The target was a DUF2283 domain-containing protein.

Target sequence: MEKKMKFFFDKEGDILDISLGEPEEATSNEIGDDIIIRMNAENEIVGVTVLNFEKRFEKSKIEEDLPLYAKFSLIQS

Starting nanobody, numbered sequentially along the chain: EVQLVESGGGLVQAGGSLRLSCAASGRTFSILAMGWFRQAPGKERTFVARIMWNSGTTYYADSVKGRFTISRDNAKNTVYLQMNSLKPEDTAIYYCAALASDYSSSPKTYWGQGTQVTVSS

Backbone model:
Amino acid sequence: MEKKMKFFFDKEGDILDISLGEPEEATSNEIGDDIIIRMNAENEIVGVTVLNFEKRFEKSKIEEDLPLYAKFSLIQS
Amino acid sequence: EVQLVESGGGLVQAGGSLRLSCAASGRTFSILAMGWFRQAPGKERTFVARIMWNSGTTYYADSVKGRFTISRDNAKNTVYLQMNSLKPEDTAIYYCAALASDYSSSPKTYWGQGTQVTVSS
């Protein structure tokens, strides 16, 4: 099922959070490299939190890989 | 709501050591990571160290690597920062930070009140 995406940047903590859908109960799991995923009881990803976010782009680094695949659709009204 | 209480700050001579502690308490929550930030007078708050709560993996700012050690006691929801070989440049208010979730919302960062560390030359 398609879920609406929301970004939240906590500048002081240097954390980028990506939430998928409305808030729901989930279990958080570290998947390495300061990335945390949240999964619901159906094993669907409902959130991704990237710690040390801006820090990753120091020293002229311009991109980072996330170990995730995604499919996007525009929200149609 | 997560509450963080820091302790262990103070005045120390250059080359000395201090150990900071921070205990997290409050309603039911899951701690994902804890760490320390610091703010010198007139400057922005900057990252010092972080420990991932389950794995124990640690991260340090370049300016403190080899001198500071972060550790945790999961049973007490407490993080520690052992600061050795202190320099006047380490003078700042040190803030404990916790990334935590109540299981039904996005994780967010909670902050302590800060503890002053002053390193005299």

All structures and binding effects described here were inferred by computation, not observed.

The first design made the replacement L99Y in the binder's CDR3, where leucine lay against the target's Ile15 and Leu51. The predicted outcome was no real change in binding, and the starting sequence remained the template, the best design so far. Tyrosine kept those contacts and hydrogen-bonded to target Asp17 and Thr49. Elsewhere, binder Arg50 traded its salt bridge with target Asp34 for hydrogen bonds, and binder Ser106 lost its bond to Asp17, so gains and losses may have cancelled.

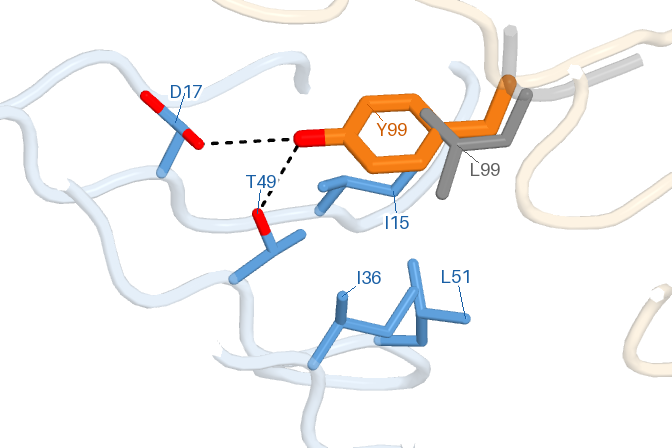
L99Y near Ile15, Asp17, Thr49 and Leu51, with the old side chain in gray, the new one in orange and target residues in blue. Throughout, dashed lines are the polar contacts of just the one model drawn; some don't hold up in repeat predictions, and the text doesn't count them.

S104T altered a CDR3 serine that grazed the target's Pro23. The computed consequence was preserved binding, and the template stood. Threonine also reached target Glu24 and Glu25, but only faintly, suggesting that an extra methyl group buried little surface against this loop.

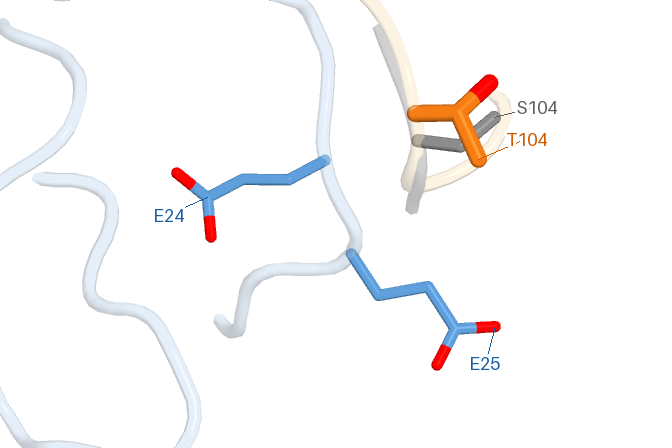
S104T beside target Glu24 and Glu25.

S106G removed a CDR3 side chain that hydrogen-bonded to the target's Asp17 and Ser19. This likely left complex formation unaffected, and it was not adopted. Glycine merely brushed both residues. The serine's bonds were apparently worth little, as is common for polar groups that water can satisfy equally well.

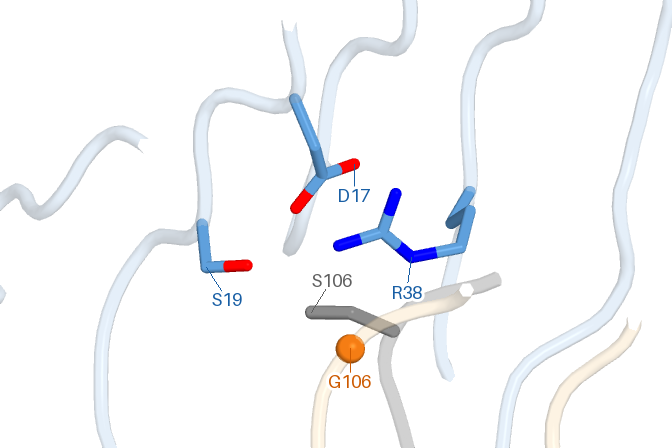
S106G with target Asp17, Ser19 and Arg38.

S105G+T109L changed two CDR3 residues: Ser105 had no lasting contact with the target, while Thr109 hydrogen-bonded to its Asp10. Upon these replacements, the modelled complex formed more readily, and the design became the template. Leu109 settled against target Ile15, which binder Leu99 ceased to contact, and Gly105 lay lightly by target Pro23, Glu24 and Arg38. Binder Ser106 gained a hydrogen bond to Arg38, and Pro107 met target Thr49. Nonpolar packing and a more pliable loop may both have helped.

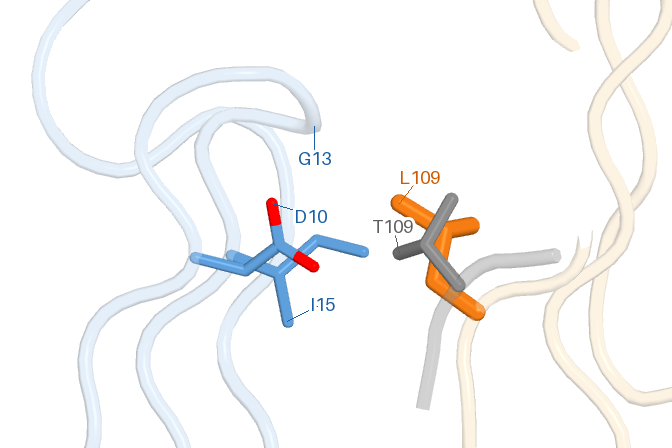
T109L with target Asp10, Gly13 and Ile15.

In S55A+S104F, the first serine, in CDR2, had bonded to the target's Glu30 through side chain and backbone, and the second had skimmed its Pro23 and Glu24. The pair was predicted to make the nanobody a looser binder than the template and was discarded. No reliable binding arrangement emerged. Losing the hydroxyl that engaged Glu30 was a plausible cause, although neither replacement was tested alone.

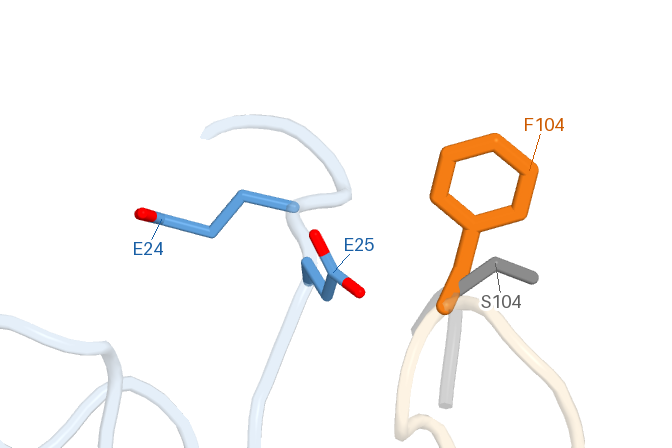
S104F beside target Glu24 and Glu25.

L99F+S104A replaced the leucine resting on the target's Leu51 and the serine at the edge of its Pro23 and Glu24. The predicted outcome was a loss of binding, leaving the template unchanged. The binder could not be placed with confidence. Since tyrosine had been tolerated at position 99, ring size alone was an unconvincing explanation, and the cause remained unresolved.

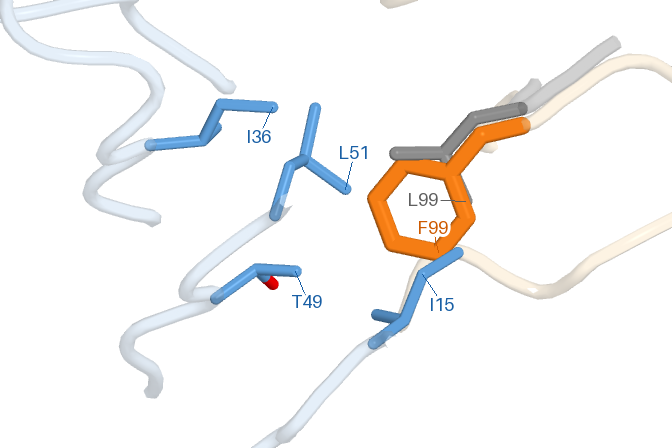
L99F among target Ile15, Ile36, Thr49 and Leu51.

S106K exchanged the serine that now hydrogen-bonded to the target's Asp17, Ser19 and Arg38. The expected consequence was weakened binding, and the serine was retained. Lysine lay against Arg38, and the backbone bond between binder Tyr103 and target Ala26 disappeared. In this template, bringing two positive charges together may have displaced the loop.

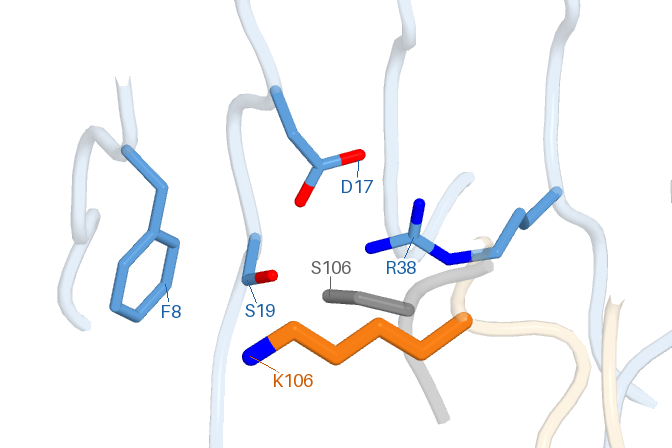
S106K with target Phe8, Asp17, Ser19 and Arg38.

P107M replaced the CDR3 proline nestled against the target's Arg38 and Thr49. In the prediction it strongly disfavored complex formation, and it was rejected. No dependable model of the complex was obtained. Proline restrains the backbone and presents a compact nonpolar ring, and a long, flexible methionine probably reproduced neither property.

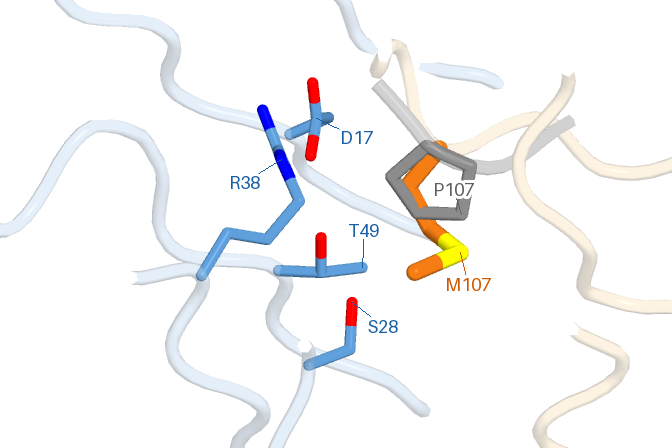
P107M near target Asp17, Arg38 and Thr49.

L99M+P107L altered the binder's contact with target Leu51 together with its contact with Arg38 and Thr49. With these replacements, the computed complex formed far less readily, and the template was kept. The binder's position was again uncertain. Removing the proline could have sufficed, so little could be concluded about Met99.

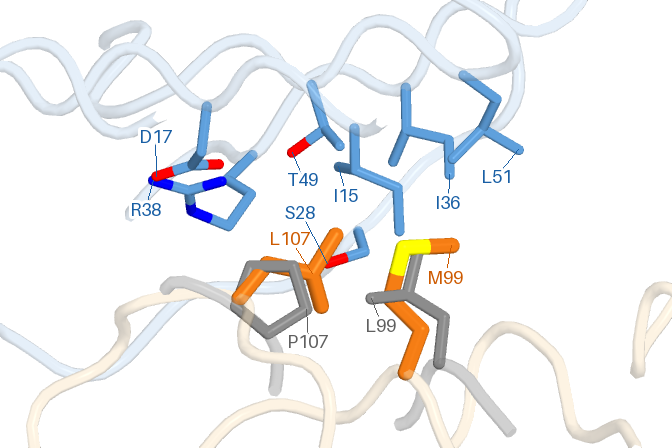
L99M+P107L with target Ile15, Arg38, Thr49 and Leu51.

S106D+P107Y changed the neighboring residues that bonded to the target's Asp17, Ser19 and Arg38 and rested on its Arg38 and Thr49, respectively. The result was predicted to be a looser binder than the template and was set aside. No credible docking was found. Besides losing the proline, the design put a carboxylate near target Asp17, and either might have been responsible.

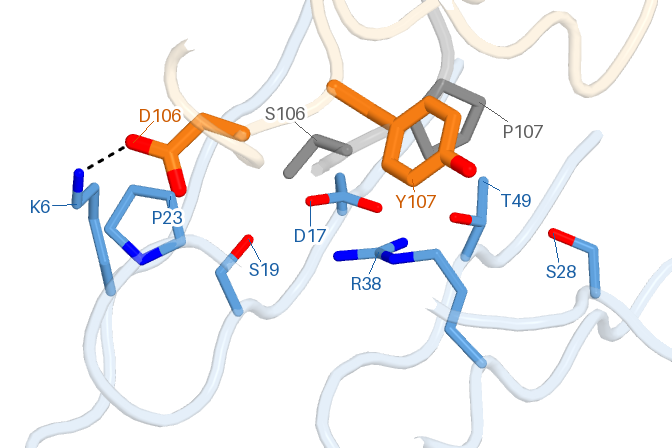
S106D+P107Y with target Asp17, Ser19, Arg38 and Thr49.

L32F+S101R enlarged a CDR1 leucine in contact with the target's Ser28 and Ile36 and a CDR3 serine that only grazed Ser28. The computed outcome was a large loss of binding, and neither replacement was kept. The complex could not be modelled reliably. Crowding around Ser28 was conceivable, but the two effects could not be separated.

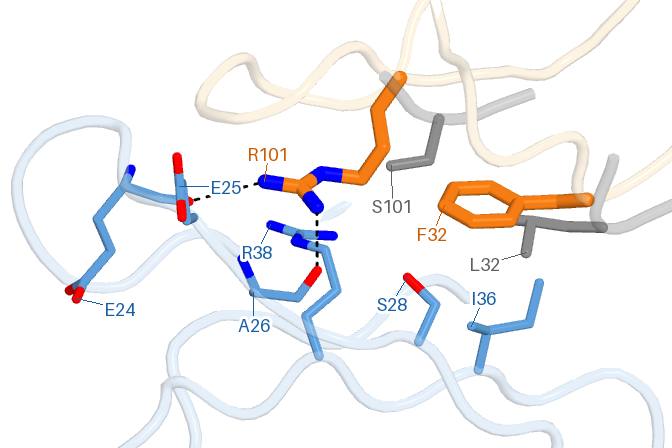
L32F+S101R near target Ala26, Ser28, Ile36 and Arg38.

M52Q+S101G replaced the CDR2 methionine lying across the target's Glu30, Ile36 and Leu51, along with the serine near its Ser28. The predicted consequence was greatly weakened binding, so the template stood. The binder had no well-defined placement. A polar amide would be expected to suit Ile36 and Leu51 poorly, though the glycine may also have contributed.

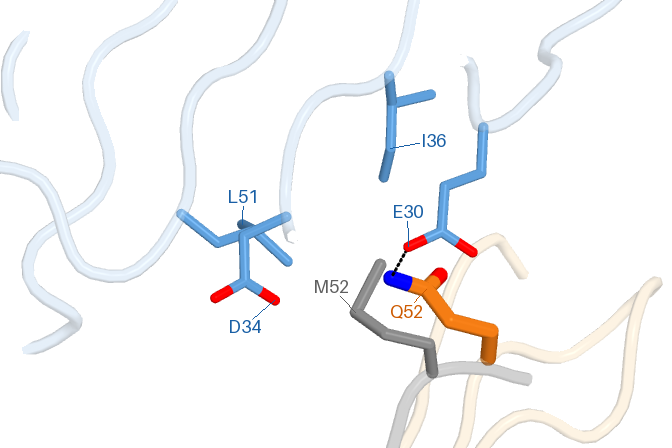
M52Q with target Glu30, Asp34, Ile36 and Leu51.

N54E+S106D introduced acids at a CDR2 asparagine whose backbone bonded to the target's Glu30 and at the serine bonded to its Asp17, Ser19 and Arg38. The pair likely disfavored complex formation and was dropped. Glu54 made no persistent contact, and Asp106 lay against target Pro23 instead of the serine's partners. The binder also lost the bond from Tyr103 to target Ala26 and the contact of Pro107 with Thr49. Repulsion from the acidic target surface was a reasonable inference.

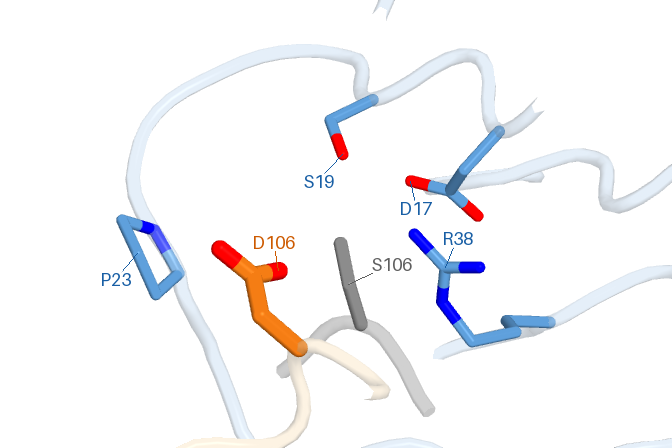
S106D with target Asp17, Ser19, Pro23 and Arg38.

Y103G removed the ring of a CDR3 residue that engaged the target through a backbone-to-backbone hydrogen bond with Ala26. Upon this replacement, the complex was predicted to form more readily, and the design became the template. The Ala26 bond survived, and target Arg38 now bonded to the backbone of binder Gly105 instead of to Ser106. The ring was evidently dispensable, and glycine may have let the loop fit more closely.

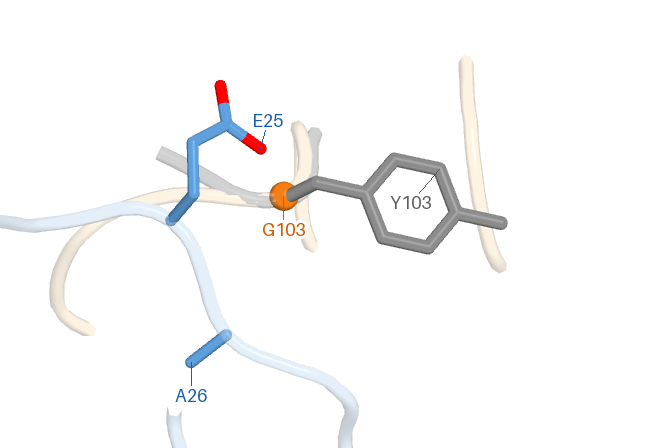
Y103G beside target Glu25 and Ala26.

T57R+G105S changed a CDR2 threonine with no stable target contact and the glycine whose backbone bonded to the target's Arg38. Together they were expected to give a looser binder than the template, and they were not retained. Arg57 just reached target Gly32 and Asp33, Ser105 kept only a faint contact with Arg38, and binder Pro107 left target Thr49. The arginine formed no salt bridge that might have offset this apparent disturbance of CDR3.

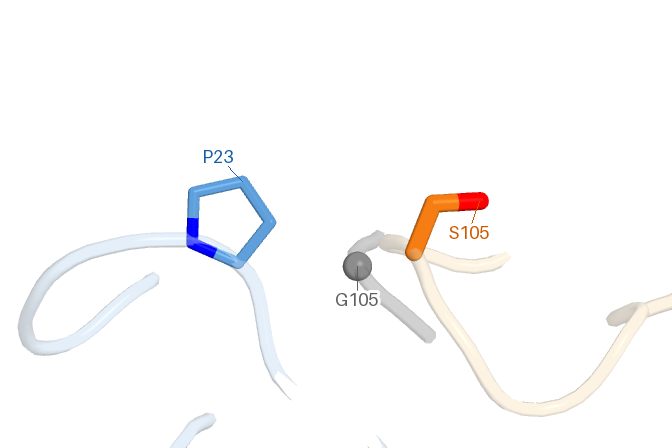
G105S near target Pro23.

G105S was then made alone, at the same glycine bonded to the target's Arg38. The predicted outcome was a loss of binding, and glycine stayed. Serine kept that bond, added a backbone bond to target Glu24 and touched Val46, but binder Leu99 and Pro107 parted from target Leu51 and Thr49. The side chain seemed to gain local contacts at the expense of the loop's wider fit, which supported a role for Gly105 in the earlier improvement.

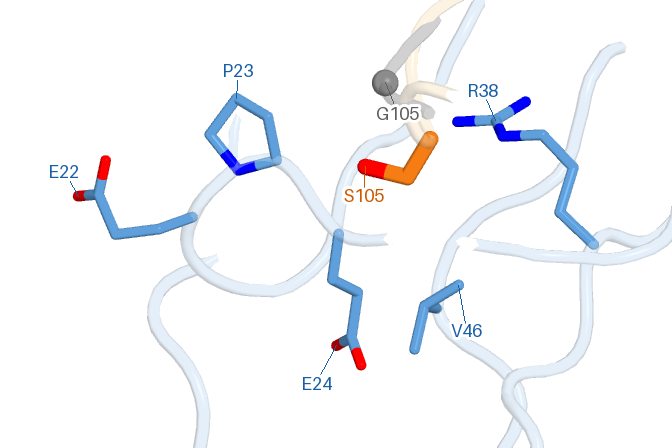
G105S with target Pro23, Glu24, Arg38 and Val46.

N54K+S106K replaced the asparagine with a backbone bond to the target's Glu30 and the serine bonded to its Asp17 and Ser19. The computed consequence was strengthened binding, and this design became the template. Lys54 kept the Glu30 bond and added one to the backbone of target Ser28, while Lys106 lay along target Phe8 and Asp17, not against Arg38 as before. Positive charge plausibly suited this acidic surface. Because S106K alone had been unfavorable earlier, the difference could have reflected Lys54, the intervening Y103G, or both.

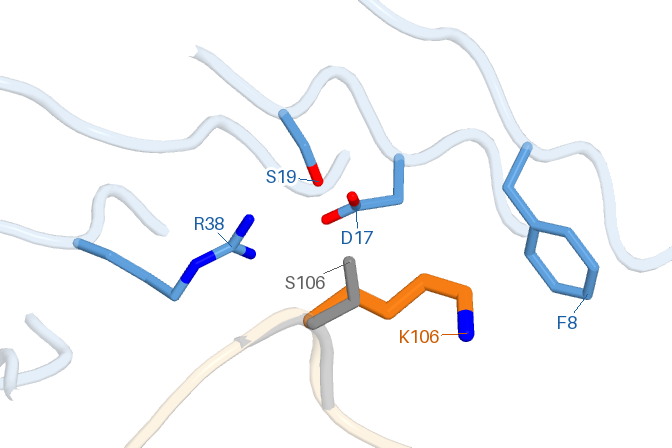
S106K with target Phe8, Asp17, Ser19 and Arg38.

Y59W+S104F enlarged a CDR2 tyrosine resting on the target's Asn52 and a CDR3 serine now resting on its Glu24. The pair likely favored complex formation and was carried forward as the template. Trp59 extended to target Lys55, and Phe104 covered Pro23, Glu24 and Glu25. Binder Gly105 gained a backbone bond with Glu24, and Arg50 lay closer against target Asp34. Both rings probably buried more surface, although their shares were unknown. Phe104 was thus acceptable here, hinting that its earlier setback arose from S55A or the older template.

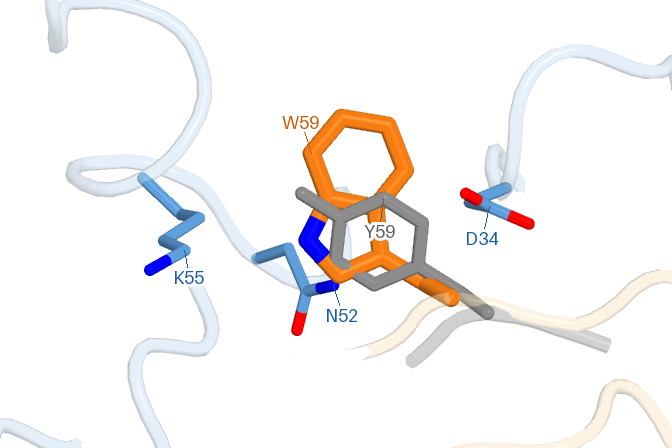
Y59W with target Asp34, Asn52 and Lys55.

M52Q+P107A replaced the methionine spanning the target's Glu30, Asp34, Ile36 and Leu51 and the proline against its Arg38 and Thr49. With this pair, the predicted complex formed far less readily, and the template was retained. No trustworthy arrangement was found, as with every previous replacement of either residue, and the loss could not be apportioned.

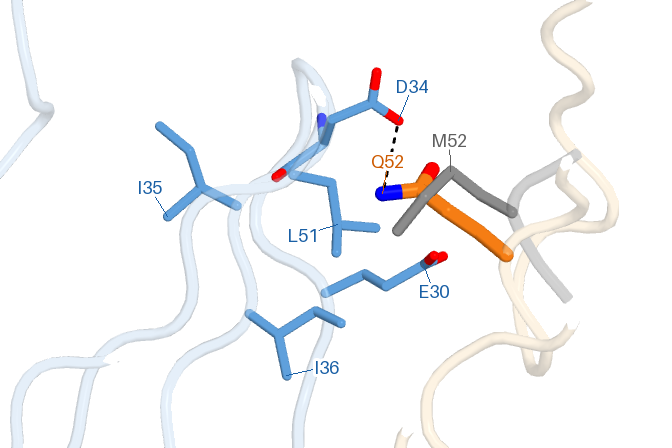
M52Q with target Glu30, Asp34, Ile36 and Leu51.

The best design overall carried N54K+Y59W+Y103G+S104F+S105G+S106K+T109L. It was predicted to bind far better than the starting nanobody, with a confidently modelled interface.

Final sequence: EVQLVESGGGLVQAGGSLRLSCAASGRTFSILAMGWFRQAPGKERTFVARIMWKSGTTWYADSVKGRFTISRDNAKNTVYLQMNSLKPEDTAIYYCAALASDGFGKPKLYWGQGTQVTVSS

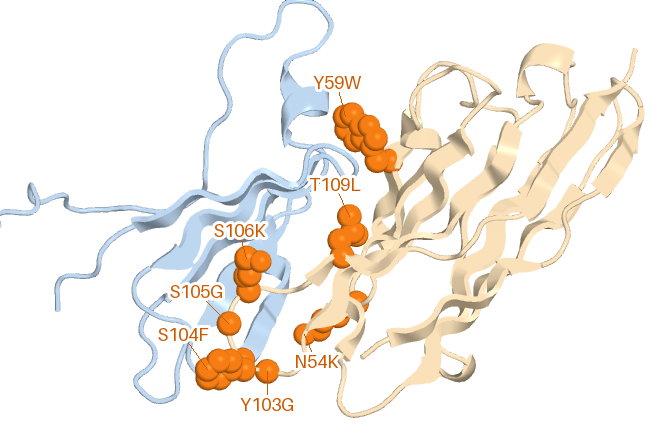
The final complex, with the target in pale blue, the binder in pale orange and side chains differing from the start as orange spheres.

Overall, the predictions favored nonpolar binder side chains over the target's strands: Leu32 and Met52 on Ile36, Met52 and Leu99 on Leu51, Leu99 and Leu109 on Ile15, and Pro107 against Arg38 and Thr49. They favored glycine at binder positions 103 and 105, whose backbones bonded to target Ala26, Glu24 and Arg38. Binder Ser55 and Arg50 supplied polar partners for target Glu30 and Asp34. Lysines at 54 and 106, and large aromatic residues at 59 and 104, were favored as pairs.

The predictions argued most directly against replacing Pro107 or restoring serine at 105. Glutamine at 52, acids at 54 and 106, alanine at 55 and added bulk at 32 and 101 were also disfavored, though only in combinations. Extra hydrogen bonds alone brought no predicted benefit when other parts of the interface were lost in exchange.